# Mutating a minibinder against a TonB C-terminal domain-containing protein

Target, from Sphingobacteriaceae: MRWFAIIILIFFSSTTFAQEKPVQDSSIVREVDKVPQFVGGLGGWQRFLANTINIDRAILEMDSAQYAEFGLRQTAVMEFTVCEDGEVCDVEILNKSKISPAFAKEALRVMKRSPKWIPAIKGDKTVRTRFRQPITAVLDGS

Starting binder, 65 residues: SEEDAILARADRIFDELEANGVPEDALDPGPDDDDPNKLAVKAHRHGGRLYYILITPPQPEPDDQ

The binder's second strand pairs with the target strand around T136 to D140. Its helix lies against target R73, T75 and V77, its sheet meets the largely helical stretch from target Q46 to L60, and its tail reaches target R30 and R130.

All structures and binding effects here are computed, not measured. Each variant is built on and compared with the running best, initially the starting binder.

## Variant 1: T to D at position 56

Binder T56, just past the second strand, makes a backbone hydrogen bond to target Q133. With aspartate, predicted affinity is about the same, and the mutation is not kept. The bond persists and packing against target P134 appears, perhaps offset by contacts the binder helix loses.

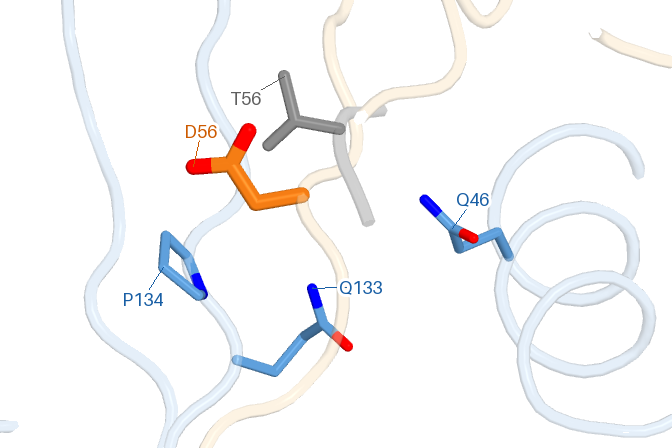
T to D at position 56 near target Q133 and P134, with the old side chain gray, the new one orange and target residues blue. These views use one predicted model apiece and draw its polar contacts as dashes; some don't hold up in repeat predictions, and the text doesn't count them.

## Variant 2: R to N at position 49, P to W at position 60

Binder R49, in the second strand, grazes target D140 and S142, while P60 in the tail brushes target R130 and F131. Computed binding hardly moves, so neither mutation stays. N49 meets target L139, and W60 spreads over target V32, V35, P36, T129 and F131. Neighboring tail residues lose some packing, which may cancel any benefit.

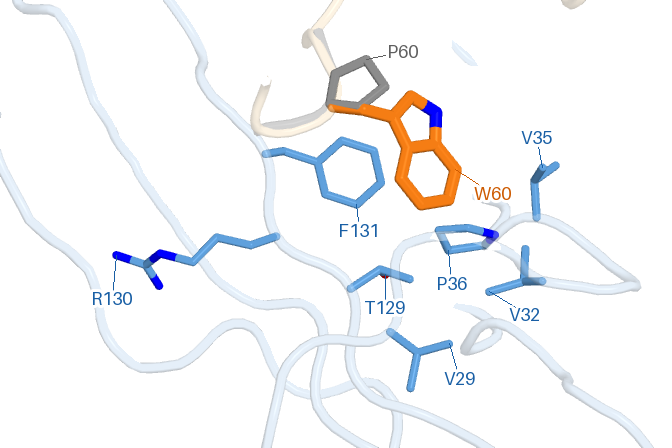
P to W at position 60, with target V32, V35, P36 and F131.

## Variant 3: E to D at position 3

Binder E3, early in the helix, only skims target V77, L94, N95 and R132. Shortening it leaves predicted affinity essentially level, and glutamate stays. D3 makes no lasting contact, but there was apparently little to lose.

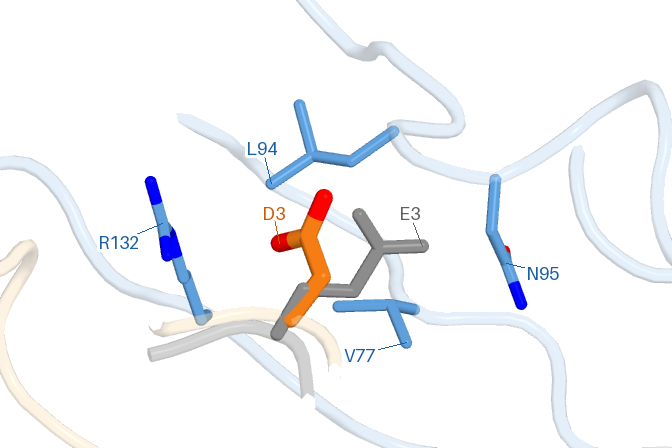
E to D at position 3, near target V77, L94 and R132.

## Variant 4: L to I at position 7

In the binder helix, L7 rests against target T75 and V77. The variant is predicted to bind more tightly and becomes the running best. I7 keeps both partners, and binder Y52 gains contact with target D140. Branching nearer the backbone may fit this strand surface more snugly.

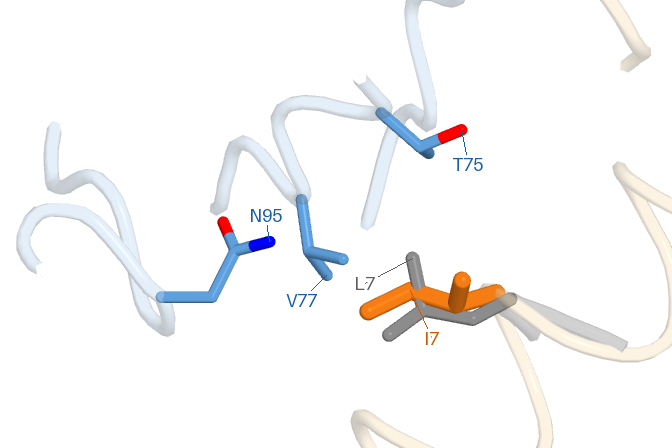
L to I at position 7, beside target T75 and V77.

## Variant 5: F to I at position 14, I to L at position 55

Binder F14, in the helix, touches target R73 and V138. Binder I55, in the second strand, sits among target Q46, L49, A50 and I135, with a backbone hydrogen bond to Q46. The modelled interface is about as good as before, and the pair is dropped. I14 adds target T136, while L55 keeps its packing but loses the bond, so opposing effects could be cancelling.

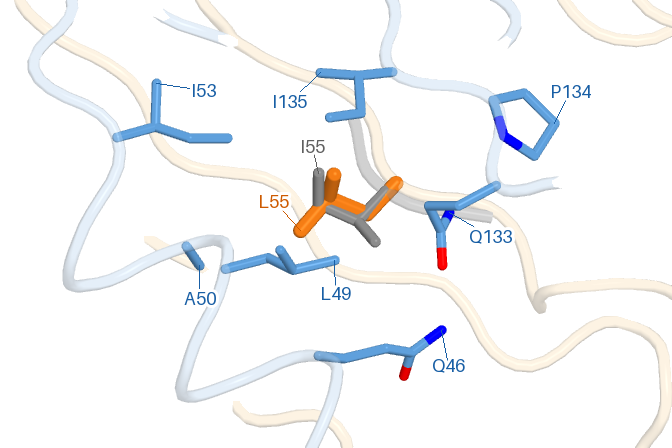
I to L at position 55, among target Q46, L49, A50 and I135.

## Variant 6: D to E at position 35

Binder loop residue D35 lies at the fringe of target L42. Predicted affinity decreases with the longer acid. E35 has no stable target partner, and the contacts do not explain the loss.

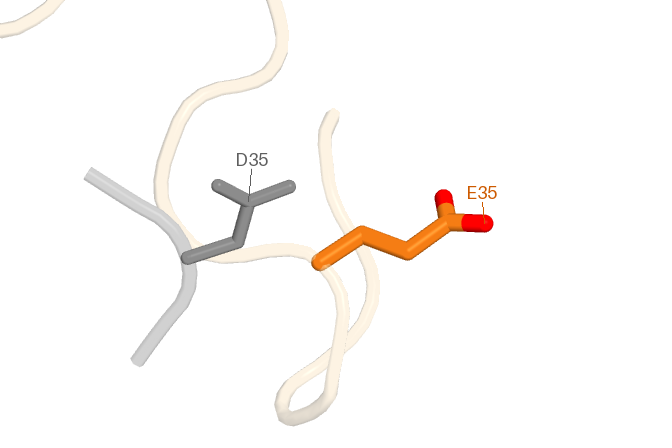
D to E at position 35, with no target residue close enough to draw.

## Variant 7: H to S at position 44, I to Y at position 55

Binder H44, in the first strand, touches target I55 and hydrogen-bonds to target D56; binder I55 sits between target Q46 and I135. Computed binding goes down sharply. S44 loses the hydrogen bond, and Y55 no longer packs against target Q46. Serine may be too short and tyrosine too bulky, but their effects cannot be separated.

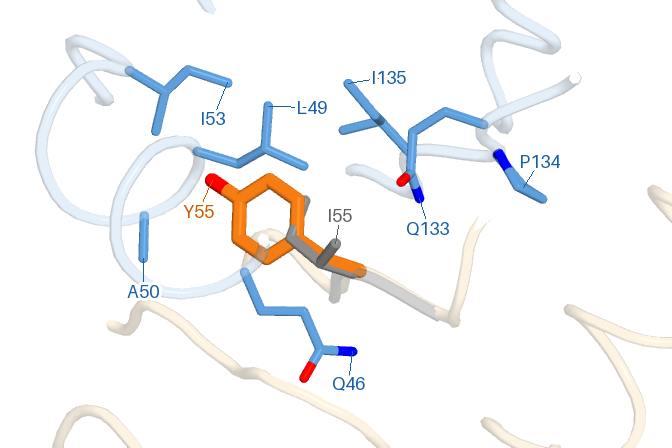
I to Y at position 55, among target Q46, L49, A50 and I135.

## Variant 8: D to V at position 35

This mutation removes the charge of binder D35, which only brushes target L42. It is expected to reduce affinity. V35 finds no steady partner. Since glutamate also falls short, aspartate may help shape the binder's own loop.

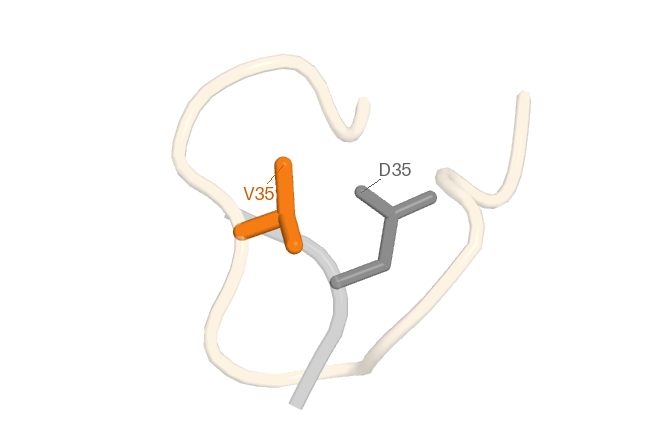
D to V at position 35, with the old binder overlaid on the new pose and no target residue within drawing range.

## Variant 9: F to V at position 14

The ring of binder F14 lies against target R73 and V138. With valine, predicted affinity increases greatly, giving a new running best. V14 keeps both partners, while binder D33 now touches target G41 and L42 and hydrogen-bonds to the L42 backbone. The smaller side chain may let the whole binder settle more closely.

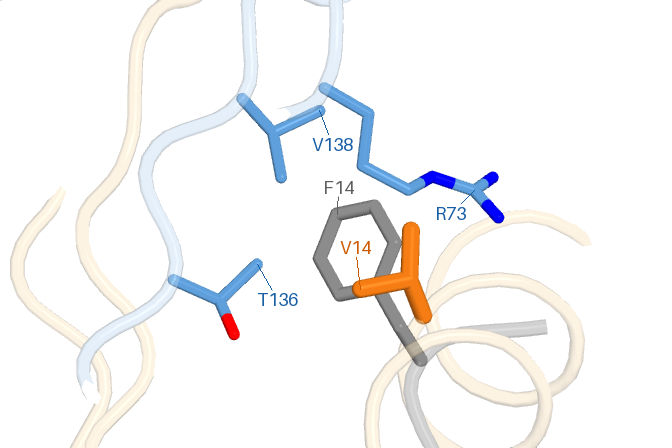
F to V at position 14, beside target R73, T136 and V138.

## Variant 10: D to N at position 11, Y to V at position 51

Binder D11, in the helix, makes a salt bridge and a backbone hydrogen bond with target R73. Binder Y51, in the second strand, covers target I55, I59, L60 and L139. The modelled interface improves, and both mutations are carried forward. N11 retains only the hydrogen bond, V51 covers the same hydrophobic patch, and binder H44 and H46 gain hydrogen bonds to target D56. Valine may make room for these histidines, though neither mutation is tested alone.

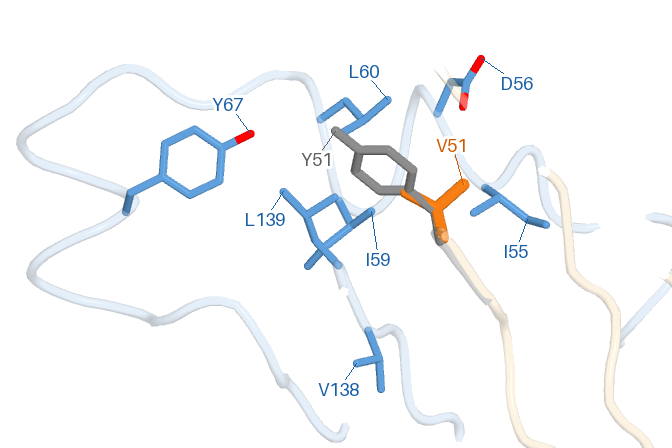
Y to V at position 51, with target I55, D56, I59, L60 and L139.

## Variant 11: E to D at position 3, R to M at position 45

Binder E3 now packs against target V77 and L94 and hydrogen-bonds to the target N95 backbone; binder R45, in the first strand, has no steady partner. This variant is predicted to bind far more weakly. D3 keeps target L94 and gains a salt bridge to R132 but loses V77 and N95, while M45 stays off the interface. Shortening E3 may matter more now, or R45 may support the binder's fold.

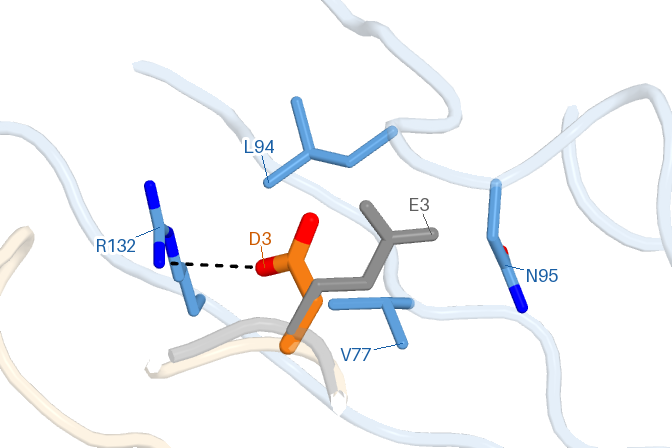
E to D at position 3, with target V77, L94, N95 and R132.

## Variant 12: I to L at position 55

Binder I55, against target Q46, L49, A50 and I135, now changes alone. Computed binding goes down. Leucine again keeps these neighbors but loses the backbone hydrogen bond to target Q46, suggesting that side-chain shape helps position the strand.

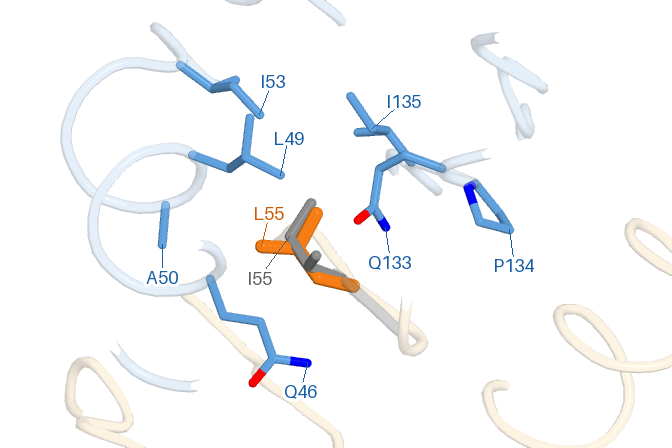
I to L at position 55, beside target Q46, L49, A50 and I135.

## Variant 13: V to Y at position 51, P to D at position 62

Binder V51 covers the patch around target I59, and P62 in the tail leans on target R132. The modelled interface deteriorates. Y51 keeps the patch, D62 loses its contact, and binder H46 lets go of target D56. That fits crowding by tyrosine, although losing proline could also be responsible.

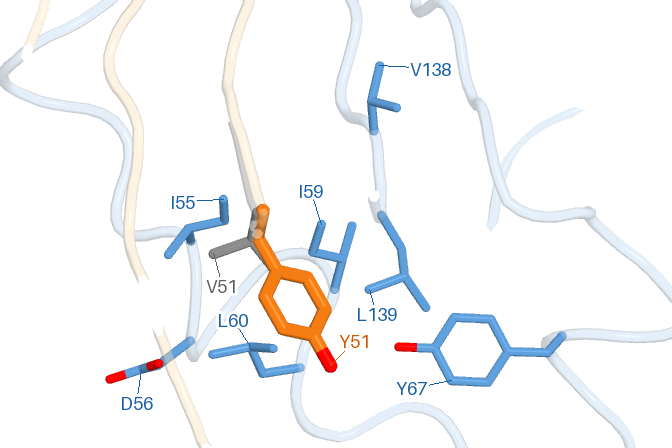
V to Y at position 51, with target I55, D56, I59 and L60.

## Variant 14: L to E at position 50

Binder L50, in the second strand, pairs backbone to backbone with target D140. Predicted affinity decreases steeply. E50 preserves the pairing but puts its negative charge beside that of D140, so repulsion probably contributes.

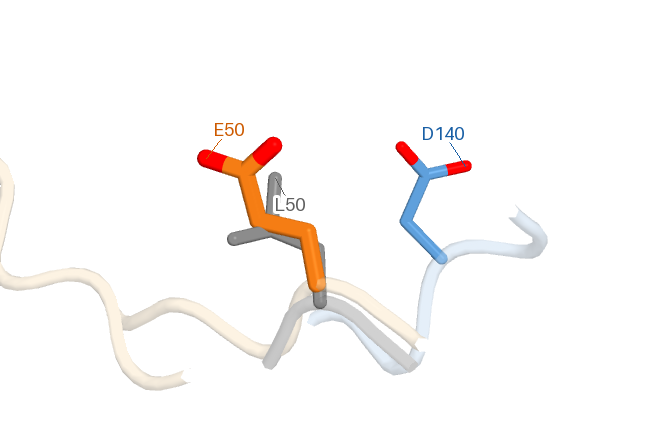
L to E at position 50, next to target D140.

## Variant 15: L to E at position 39

Binder L39, in a loop, makes only glancing contact with target Q46. The mutation is expected to reduce affinity greatly. E39 is equally peripheral, yet binder P29 and D33 lose packing around target G41 to Q46. Leucine may hold that binder loop in place.

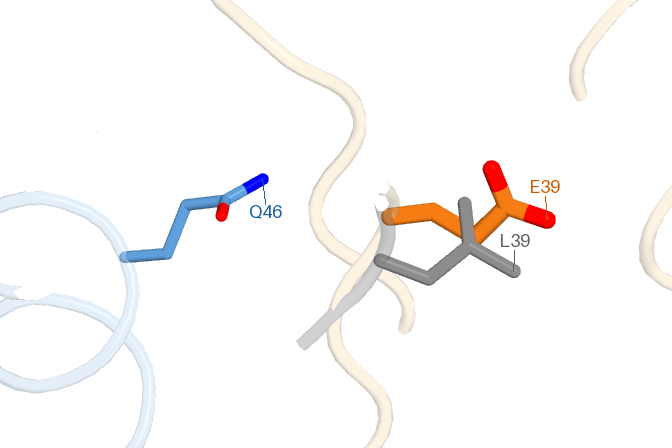
L to E at position 39, near target Q46.

## Variant 16: D to N at position 15

From the binder helix, D15 forms a salt bridge with target R73. The amide version is predicted to bind more weakly. N15 offers only a hydrogen bond, and binder N11 loses its own bond to R73. Negative charge appears useful here.

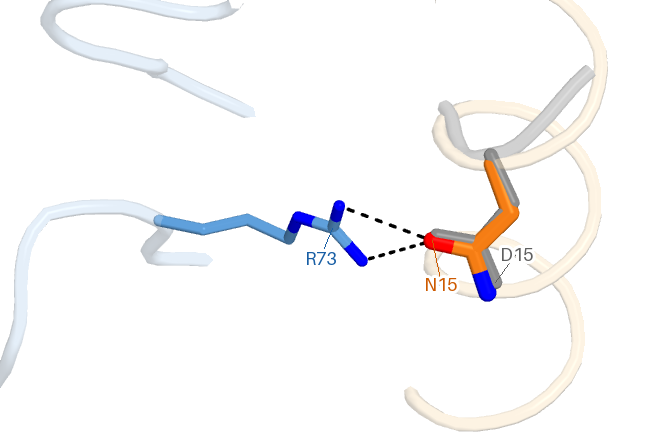
D to N at position 15, beside target R73.

## Variant 17: L to M at position 54, I to K at position 55

Binder L54 pairs with and packs against target T136, while binder I55 contacts target L49, A50 and I135. Computed binding goes down a long way, and no reliable bound structure emerges. Burying lysine among hydrophobic residues is a plausible cost, but the new contacts and methionine's share are unknown.

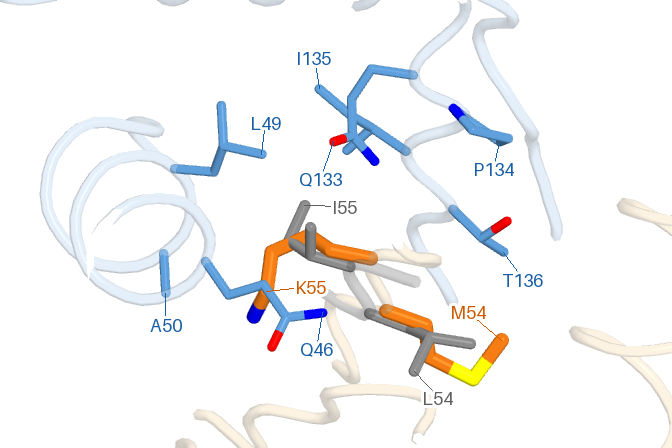
L to M at position 54 and I to K at position 55, with target Q46, L49, I135 and T136.

## Variant 18: L to H at position 50

Histidine replaces binder L50, the backbone partner of target D140. Predicted affinity decreases. The pairing survives, but binder H44 loses its bond to target D56 and binder V51 leaves target I59, hinting at a shift of the sheet.

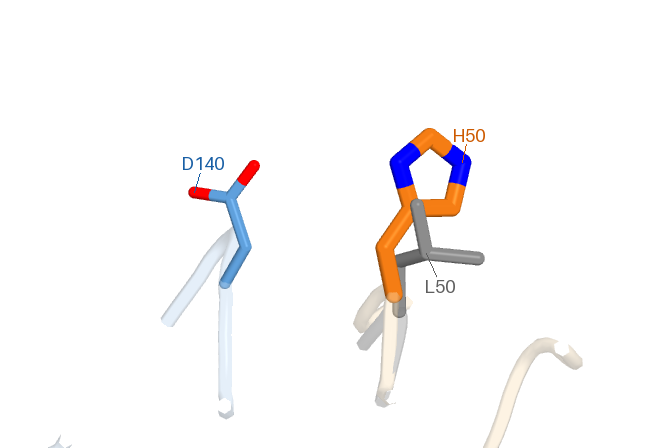
L to H at position 50, next to target D140.

## Variant 19: E to D at position 18, L to I at position 50

Binder E18, in the helix, forms a salt bridge with target R73 and lies near the like-charged target D140, which pairs with binder L50. Together the mutations are expected to reduce affinity. D18 keeps the bridge and avoids D140, and I50 keeps the pairing, but binder P29 and D33 lose contacts. The local contacts do not explain the decline.

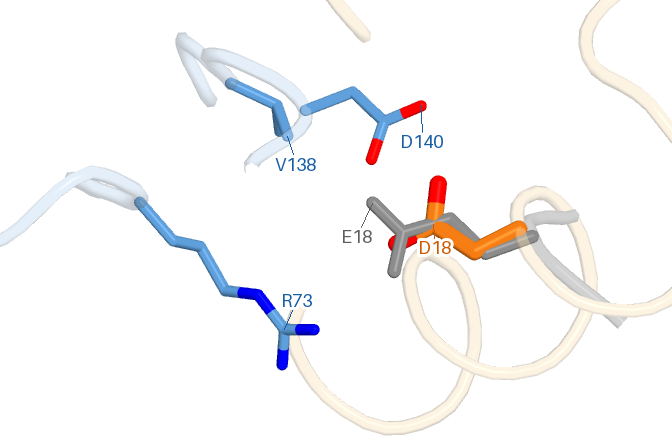
E to D at position 18, with target R73, V138 and D140.

## The overall best and what this target wants

Final sequence: SEEDAIIARANRIVDELEANGVPEDALDPGPDDDDPNKLAVKAHRHGGRLVYILITPPQPEPDDQ

Variant 10 is the overall best, predicted to bind far more tightly than the start, with a confidently modelled interface. It carries L to I at position 7, D to N at position 11, F to V at position 14 and Y to V at position 51.

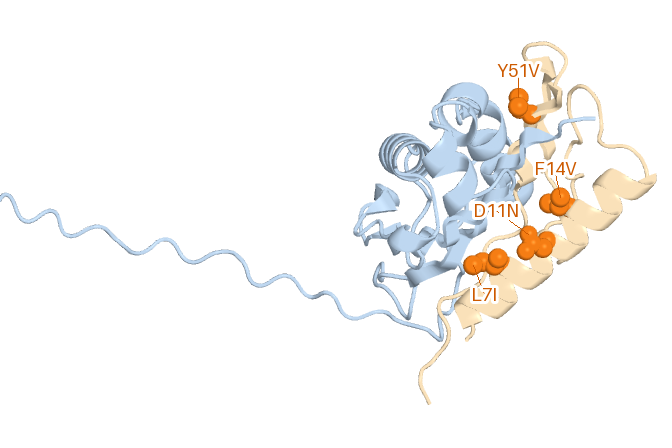
The final complex, with the target pale blue, the binder pale orange and side chains that differ from the start as orange spheres.

The predictions favor a binder strand whose L50, Y52 and L54 pair with target D140, V138 and T136. Around it, they favor compact, beta-branched hydrophobic side chains: binder I7 on target T75 and V77, V14 by target R73 and V138, and I55 against target L49 and I135. Binder V51 suits the patch around target I59, though its predicted gain is shared with N11. In the best model, the acid at binder position 15 faces target R73, and binder H44 and H46 reach target D56.

The predictions argue against replacing binder L50, especially with an acid beside target D140, and against exchanging binder I55, even for leucine. They also favor keeping binder D35 and L39, although both hardly touch the target.